Biochemist: What surface of the target does this antibody Fv cover?

The target is an ABM domain-containing protein from Rhodobacterales: MFVVTVTFTLKPGKRSAFLPLMVENASTSLRGEPGCQQFDVCLGDDPETVFLYEVYDDSMAFSAHLESAHFQSFDTAVADMIATKVVHQYSEVIR

The starting Fv is: VH: DVQLQESGPSLVKPSQTLSLTCSVTGDSVTNGYWSWIRKFPGNRLEYMGYVGKGGRTYYNPSLKSRISITRDTSKNQYYLDLNSVTTEDTATYYCANVNKGYWGQGTLVTVSA VL: DIVLTQSPATLSVTPGNSVSLSCRASQSVGILLHWYQQKSHESPRLLIKYASMLESGIPSRFSGSGSGTDFTLSINSVETEDFGMYFCQQSVQNPLTFGGGTKLEIK

Here is the predicted structure of the unmutated complex.
Amino acid sequence: MFVVTVTFTLKPGKRSAFLPLMVENASTSLRGEPGCQQFDVCLGDDPETVFLYEVYDDSMAFSAHLESAHFQSFDTAVADMIATKVVHQYSEVIR
Amino acid sequence: DVQLQESGPSLVKPSQTLSLTCSVTGDSVTNGYWSWIRKFPGNRLEYMGYVGKGGRTYYNPSLKSRISITRDTSKNQYYLDLNSVTTEDTATYYCANVNKGYWGQGTLVTVSA
Amino acid sequence: DIVLTQSPATLSVTPGNSVSLSCRASQSVGILLHWYQQKSHESPRLLIKYASMLESGIPSRFSGSGSGTDFTLSINSVETEDFGMYFCQQSVQNPLTFGGGTKLEIK
């Protein structure tokens, strides 16, 4: 298992434009990437924060996600909506 | 404003290598995915491939390793080399960043004896 | 490869009337379907991204709808500047693919 977490802080007023694109990227990964096990888009109390919990078979499966057409389209489309993006990766998962 | 401009020969002989340059202003070729696309007579568009982040490339399998896309970050340019051309490679060639919606004006390349 | 089929191939319209152009995908593309206009001797111009998001600078008479496999570009009150070719394009998987186009012409 290879876990990736992402915390986006969005620019003010951008969530309504960001979220449909984020959800489409998550859905496309789940349908089209054999190595994507889980892709959760999480919303908390802060309207400008979006959290992702992603689970892949291994780090190569995550690399395949980054090279996919749909991720590259998403990444480009949302670039101007993001204030900060924090990514963490975990190669050991204890359950 | 971002501008893409194709340059290169308009006539290439069969079996030669077609070489084109895309000059980019207003954005960096290190930022995003920089593509070549061609339009055949009859308006059919074919995505040829890209050079992207970290210099990684993608090539359409239809071109069977005849294609090479490279970049020069110091000149802010990227390039197309298409080997062993035939008359079927006659097309208008565009450089583009498809995800950002940026397209050059296109350059017609005719492959003829 | 994902095949995009556009219909009709040619659409004749009197300026002031409204039209709809169809794009059908051979497999689901979700909302990753984009629309371009291309006039003679010009580069393609992005009109709509992600099925329905109007690109900056594009007149509001253009709109897009659909998801999955069936998509529509609509032009309300067609103007003389709107005549030309219209292509759909998918960004779900490589290679990126384009539809065969619809030619919009004056009736």
């Amino acid at each position: 298992m290879f876990v990736v977490t992402v915390t986006f802080t969005l620019k003010p007023g951008k969530r309504s434009a960001f979220l449909p694109l984020m959800v489409e990227n998550a859905s496309t990964s789940l349908r089209g990437e054999p190595g994507c096990q889980q892709f959760d888009v999480c919303l908390g109390d802060d309207p400008e924060t979006v959290f992702l919990y992603e689970v892949y078979d291994d780090s190569m499966a995550f690399s395949a996600h980054l090279e996919s057409a749909h991720f590259q389209s998403f990444d480009t489309a949302v670039a101007d909506m993001i204030a900060t993006k924090v990514v963490h990766q975990y190669s050991e998962v204890i359950r | 404003d971002v501008q893409l401009q194709e340059s290169g020969p308009s006539l290439v002989k069969p079996s030669q290598t077609l070489s084109l340059t895309c000059s980019v202003t207003g954005d960096s070729v290190t930022n995003g995915y920089w593509s070549w696309i061609r339009k055949f007579p009859g308006n059919r568009l074919e995505y040829m491939g890209y050079v992207g982040k970290g210099g990684r490339t993608y090539y359409n399998p239809s071109l069977k390793s005849r294609i090479s896309i490279t970049r020069d970050t110091s000149k802010n340019q990227y390039y197309l080399d298409l080997n062993s051309v035939t008359t079927e490679d006659t097309a208008t060639y565009y450089c583009a960043n498809v995800n950002k919606g940026y397209w050059g004006q296109g350059t017609l390349v005719t492959v003829s004896a | 490869d994902i095949v995009l089929t556009q219909s009709p191939a040619t659409l004749s319209v009197t300026p002031g009337n409204s039209v709809s152009l169809s794009c059908r995908a051979s497999q689901s593309v979700g909302i990753l379907l984009h629309w371009y206009q291309q006039k003679s001797h010009e580069s393609p111009r992005l009109l709509i991204k992600y099925a329905s998001m109007l690109e900056s600078g594009i007149p509001s008479r253009f709109s897009g709808s659909g998801s999955g496999t069936d998509f529509t570009l609509s032009i309300n009150s067609v103007e003389t500047e709107d005549f030309g070719m219209y292509f759909c394009q998918q960004s779900v998987q490589n290679p990126l693919t384009f539809g065969g186009g619809t030619k919009l012409e004056i009736k």

Structural biologist: It covers a largely helical patch, including target L21 and E24 and the stretch from H70 to A77. All structures and outcomes here come from computation, not experiment. Numbering runs sequentially along each chain, without an antibody scheme, and binder residues are labelled heavy or light.

Biochemist: Each round challenges the best design so far, the incumbent. Is heavy Y33F/light G30L bad news for binding?

Structural biologist: Yes, predicted binding suffers badly. Originally, heavy Y33 rests against target Q72, and light G30 grazes target E24 and R31. The variant cannot be placed reliably, so its contacts are unknown, and neither substitution can be blamed alone.

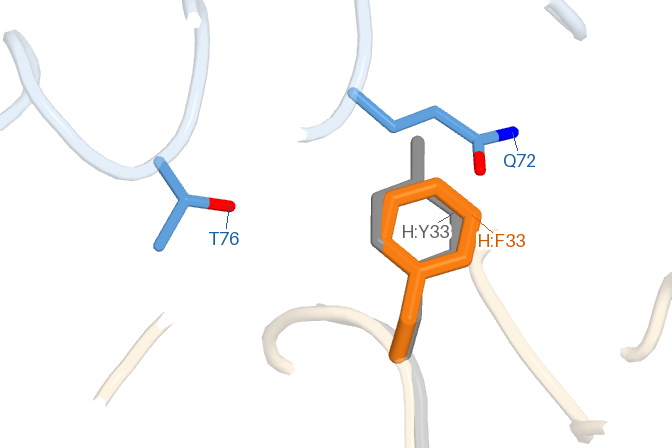
Heavy Y33F, overlaid on the earlier pose near target Q72 and T76, with the old side chain gray, the new one orange and target residues blue. In every panel, a dashed line is a polar contact in that particular model; the text follows the consensus of the predictions, so the two can differ.

Biochemist: How does heavy N99L affect affinity?

Structural biologist: Predicted affinity increases, and this becomes the incumbent. In CDR-H3, the asparagine lies against target S73 and T76. Leucine keeps both contacts and also reaches target Q72. Its nonpolar branches probably fit the carbon portions of these polar residues, without the cost of stripping water from an amide.

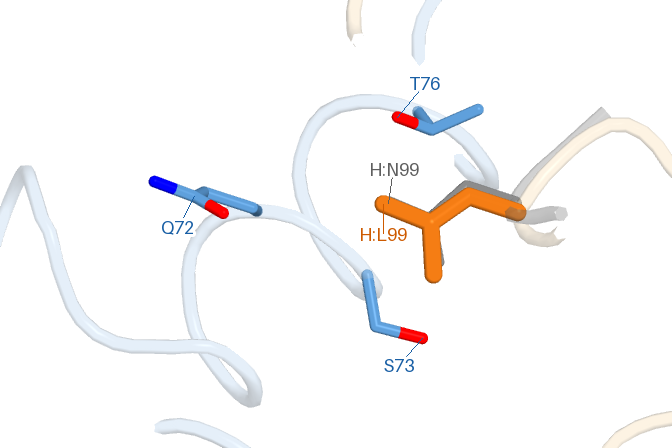
Heavy N99L beside target Q72, S73 and T76.

Biochemist: What happens with heavy G54K/R56K?

Structural biologist: Computed affinity holds steady, so the incumbent stays. Both positions are in CDR-H2. Heavy 54 has no lasting target contact as glycine or lysine. At heavy 56, lysine nestles against target E67 and preserves arginine's salt bridge, suggesting that either positive side chain serves.

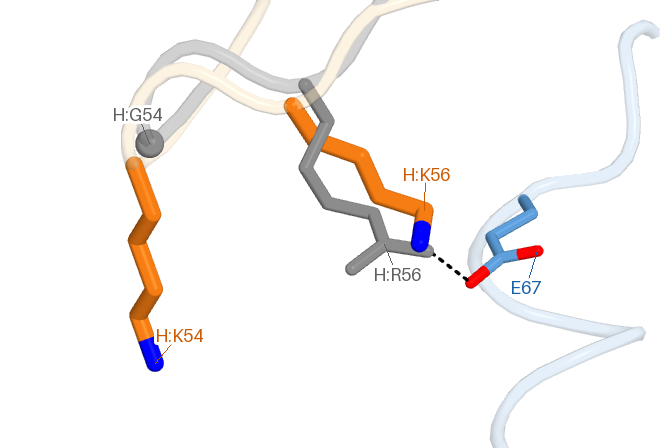
Heavy G54K/R56K with target E67.

Biochemist: Where does heavy R56K/light M53L land relative to the incumbent?

Structural biologist: On par in the predictions, and it is not kept. The salt bridge to target E67 again survives. In CDR-L2, light M53 sits against target L21, which the leucine only brushes, with no evident net cost.

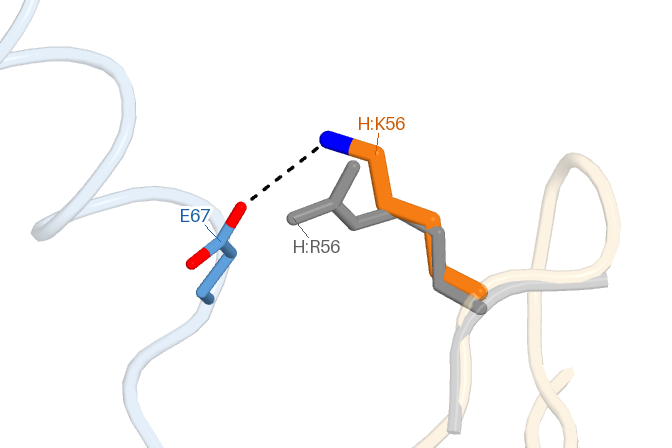
Heavy R56K next to target E67.

Biochemist: Does heavy K53P/light G30I strengthen binding?

Structural biologist: No, modelled binding gets much weaker. The isoleucine in CDR-L1 settles against target T28 and R31, where glycine made only glancing contacts, but the proline in CDR-H2 removes heavy K53's salt bridge to target D75. The lost charge pair or a distorted loop could be responsible. So could bulk at light 30, since both variants enlarging it fare poorly.

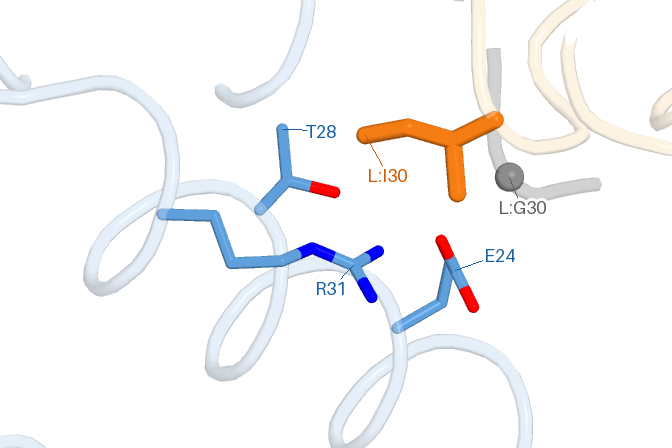
Light G30I among target E24, T28 and R31.

Biochemist: Does heavy R56K/light M53L/light Q93E give better affinity than the incumbent?

Structural biologist: No, expected affinity is about equal, so none of them is kept. Heavy K56 still pairs with target E67, while light L53 loses steady contact with target L21. In CDR-L3, light 93 skims target A69 as either glutamine or glutamate.

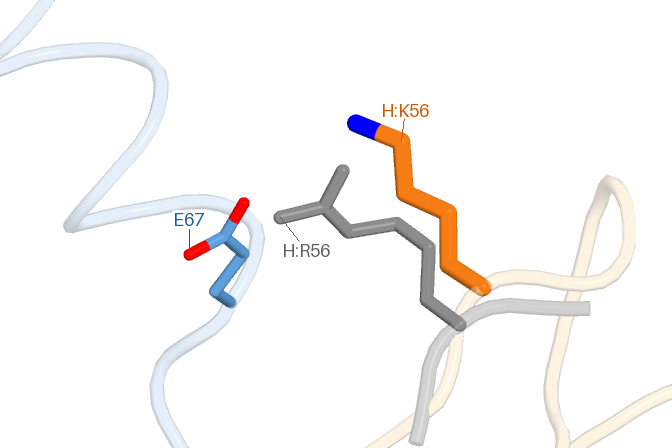
Heavy R56K and target E67.

Biochemist: Is heavy V98P/light M53L/light N94K bad news?

Structural biologist: No, good news: predicted binding rises, and all three are carried forward. Light N94 in CDR-L3 hardly reaches target E67 and A69, whereas the longer lysine hydrogen-bonds to the E67 backbone and lies against A69. Light L53 now meets target A17 as well as L21, a nonpolar match. Heavy 98 makes no stable contact either way, though proline may stiffen CDR-H3.

Elsewhere, heavy Y33 gains a hydrogen bond to target D75, and heavy R56 packs against target E67. Heavy L99 loses target Q72, and light Y50 loses its bond to the target S73 backbone. No single substitution can take the credit.

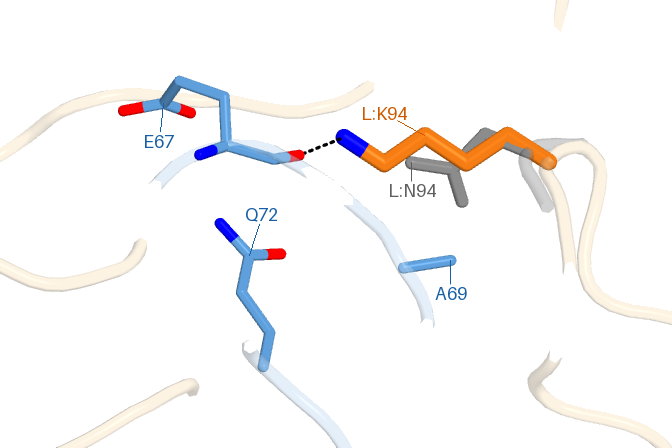
Light N94K with target E67, A69 and Q72.

Biochemist: Assess the effect of heavy K53R/light K49Y on affinity.

Structural biologist: There is no discernible predicted effect, and the incumbent stands. Arginine retains the salt bridge to target D75 and adds packing there. At light 49, a framework position, tyrosine trades lysine's hydrogen bond to the target A77 backbone for packing against that alanine, perhaps an even exchange.

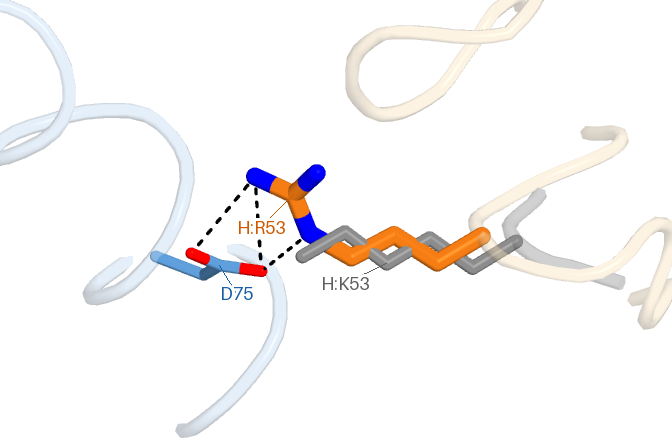
Heavy K53R beside target D75.

Biochemist: What happens when heavy L99N restores the original residue?

Structural biologist: Computed affinity falls sharply. Both side chains touch target S73 and T76, so the direct contacts don't explain it. Heavy Y33's bond to target D75 and heavy R56's packing with target E67 disappear, while light Y50 regains its bond to the target S73 backbone. Leucine wins in both backgrounds, which supports a nonpolar preference here.

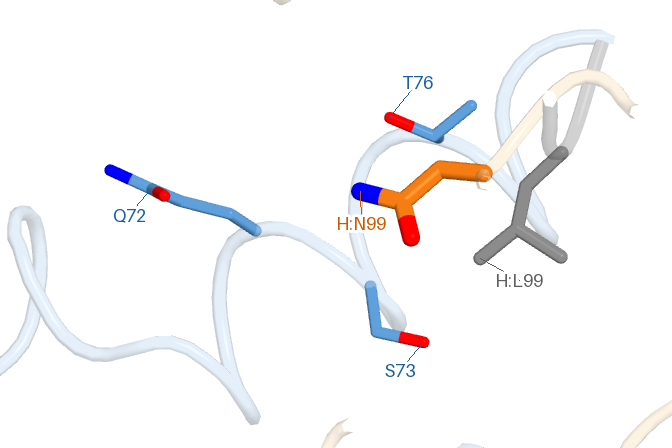
Heavy L99N with target Q72, S73 and T76.

Biochemist: Where does heavy K53R land on its own?

Structural biologist: Level with the incumbent, as modelled, so lysine stays. Both form the salt bridge to target D75, suggesting that the shape of the positive group matters little.

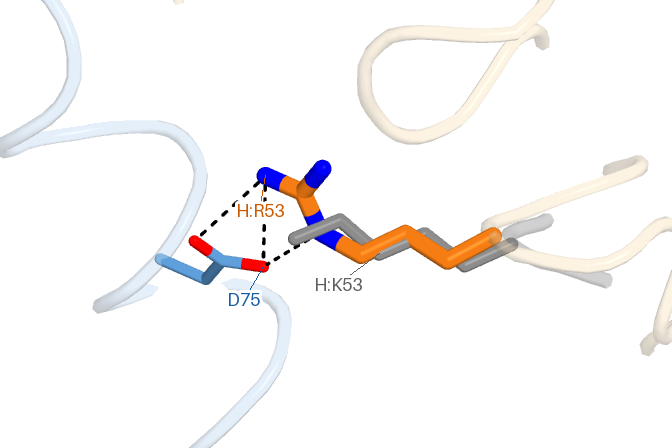
Heavy K53R and target D75.

Biochemist: Does heavy L99Y strengthen binding?

Structural biologist: No, binding is predicted to weaken. Tyrosine keeps the contacts with target S73 and T76 and adds packing and a hydrogen bond at target Q72. Yet heavy Y33, heavy R56 and light Y50 change just as they do with asparagine. The larger ring may shift how the Fv sits, costing more than its new bond repays.

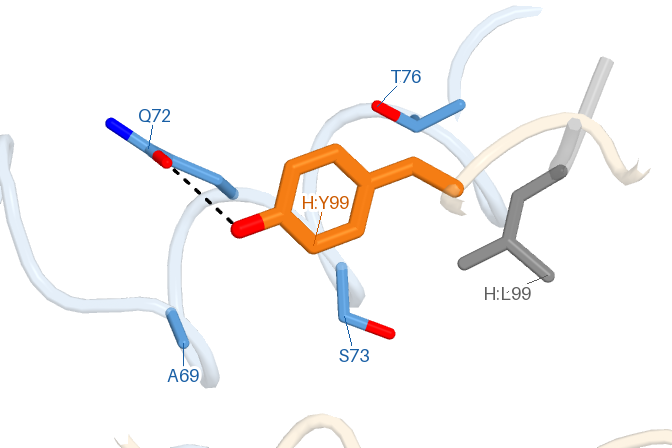
Heavy L99Y among target A69, Q72, S73 and T76.

Biochemist: Does heavy Y33W/light V92L offer better affinity?

Structural biologist: No, computed affinity is about equal, and the pair is dropped. In CDR-H1, tryptophan still leans on target Q72 and hydrogen-bonds to target D75, though it loses tyrosine's packing against D75. An aromatic ring with a donor seems sufficient. Light 92, in CDR-L3, stays at the fringe of target T28, A69 and H70.

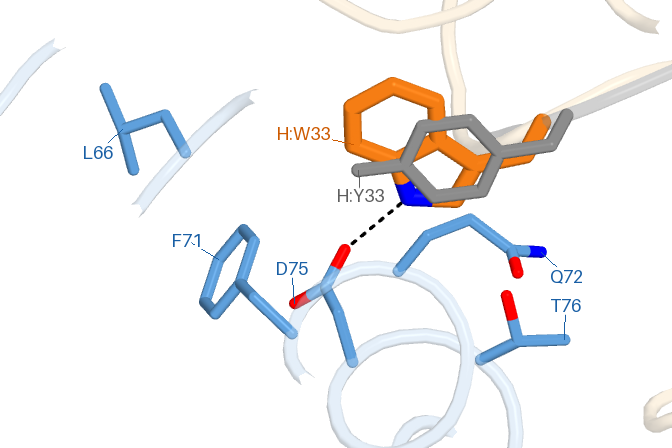
Heavy Y33W with target residues including Q72, D75 and T76.

Biochemist: Frankly, is heavy R56G/light G30S/light Y50I bad news?

Structural biologist: Yes, predicted binding suffers greatly. Glycine gives up heavy R56's salt bridge and packing with target E67. In CDR-L2, isoleucine still touches target L21 and A77 but lacks the hydroxyl for light Y50's hydrogen bonds to target S73 and the F74 backbone. Light S30 gains a hydrogen bond to target E24, while light I31 loses its backbone bond to that residue and light L32 its packing. The lost polar contacts are plausible causes, but their shares cannot be separated.

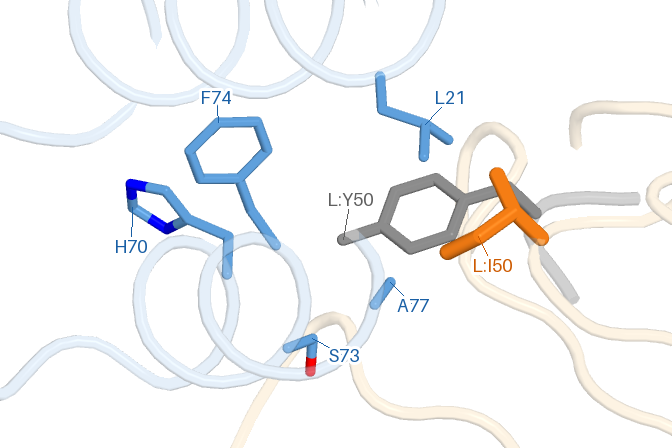
Light Y50I with target L21, H70, S73, F74 and A77.

Biochemist: How do you rate the effect of heavy N97I/light Q93E?

Structural biologist: Modelled affinity increases, making this the incumbent. Before and after, heavy 97 in CDR-H3 only grazes target T76, as light 93 does target A69. Elsewhere, light K94 gains a hydrogen bond to target Q72, and heavy R56 loses its packing with target E67. The direct contacts don't explain the gain, which may be indirect. Light Q93E also appears in an earlier neutral combination, but neither substitution is tested alone.

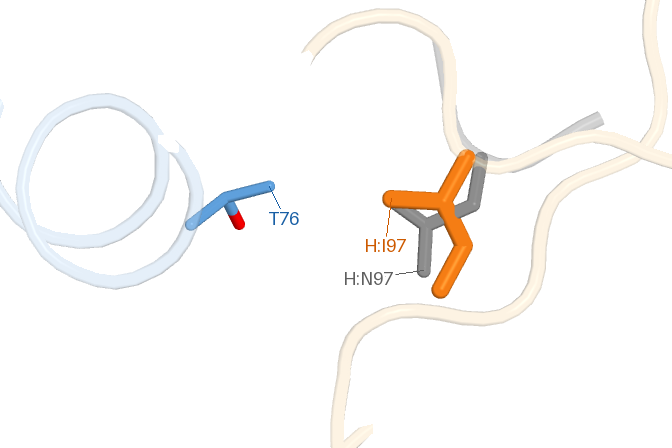
Heavy N97I near target T76.

Biochemist: What happens to affinity with heavy Y50K?

Structural biologist: It is predicted to hold steady, so tyrosine stays. This CDR-H2 residue both rests against target Q72 and hydrogen-bonds to it. Lysine keeps only the bond, and light K94 loses its own bond to Q72. The ring appears dispensable when another donor takes its place.

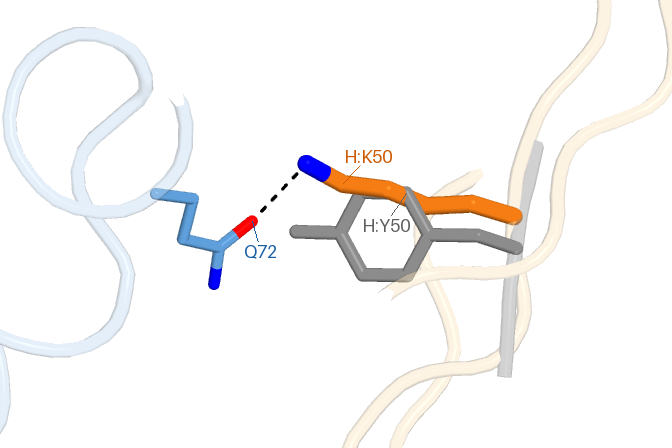
Heavy Y50K beside target Q72.

Biochemist: Which design comes out best overall?

Structural biologist: The one with heavy N97I/V98P/N99L and light M53L/Q93E/N94K. It is predicted to bind far better than the start, with a confidently modelled interface.

Its sequence is: VH: DVQLQESGPSLVKPSQTLSLTCSVTGDSVTNGYWSWIRKFPGNRLEYMGYVGKGGRTYYNPSLKSRISITRDTSKNQYYLDLNSVTTEDTATYYCAIPLKGYWGQGTLVTVSA VL: DIVLTQSPATLSVTPGNSVSLSCRASQSVGILLHWYQQKSHESPRLLIKYASLLESGIPSRFSGSGSGTDFTLSINSVETEDFGMYFCQQSVEKPLTFGGGTKLEIK

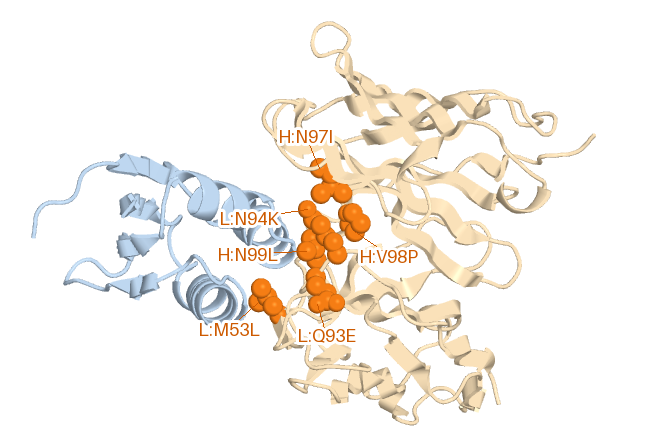
The final complex, with the target pale blue, the binder pale orange and side chains that differ from the start as orange spheres.

Biochemist: So what does this target want from a binder?

Structural biologist: Most clearly, the predictions favor leucine over asparagine or tyrosine at heavy 99, against target S73 and T76. Around it, they favor hydrogen-bond donors: an aromatic one at heavy 33 for target D75, tyrosine or lysine at heavy 50 for target Q72, and light K94 for target Q72 and the E67 backbone. Lysine or arginine suits heavy 56, opposite target E67. The same holds at heavy 53, although its bridge to target D75 is not among the final model's main contacts.

Light Y50 combines packing at target L21 and A77 with hydrogen bonds to S73 and the F74 backbone, while light L53 covers target A17 and L21. Light I31 and L32 hold target E24, and light S91 bonds to target S73, though those three are never varied.

The predictions discourage stripping the hydroxyl from heavy 33 or light 50, removing the charge at heavy 53 or 56, and putting a bulky nonpolar residue at light 30. Each of those cautions rests on combined substitutions, so they are less certain than the preference at heavy 99.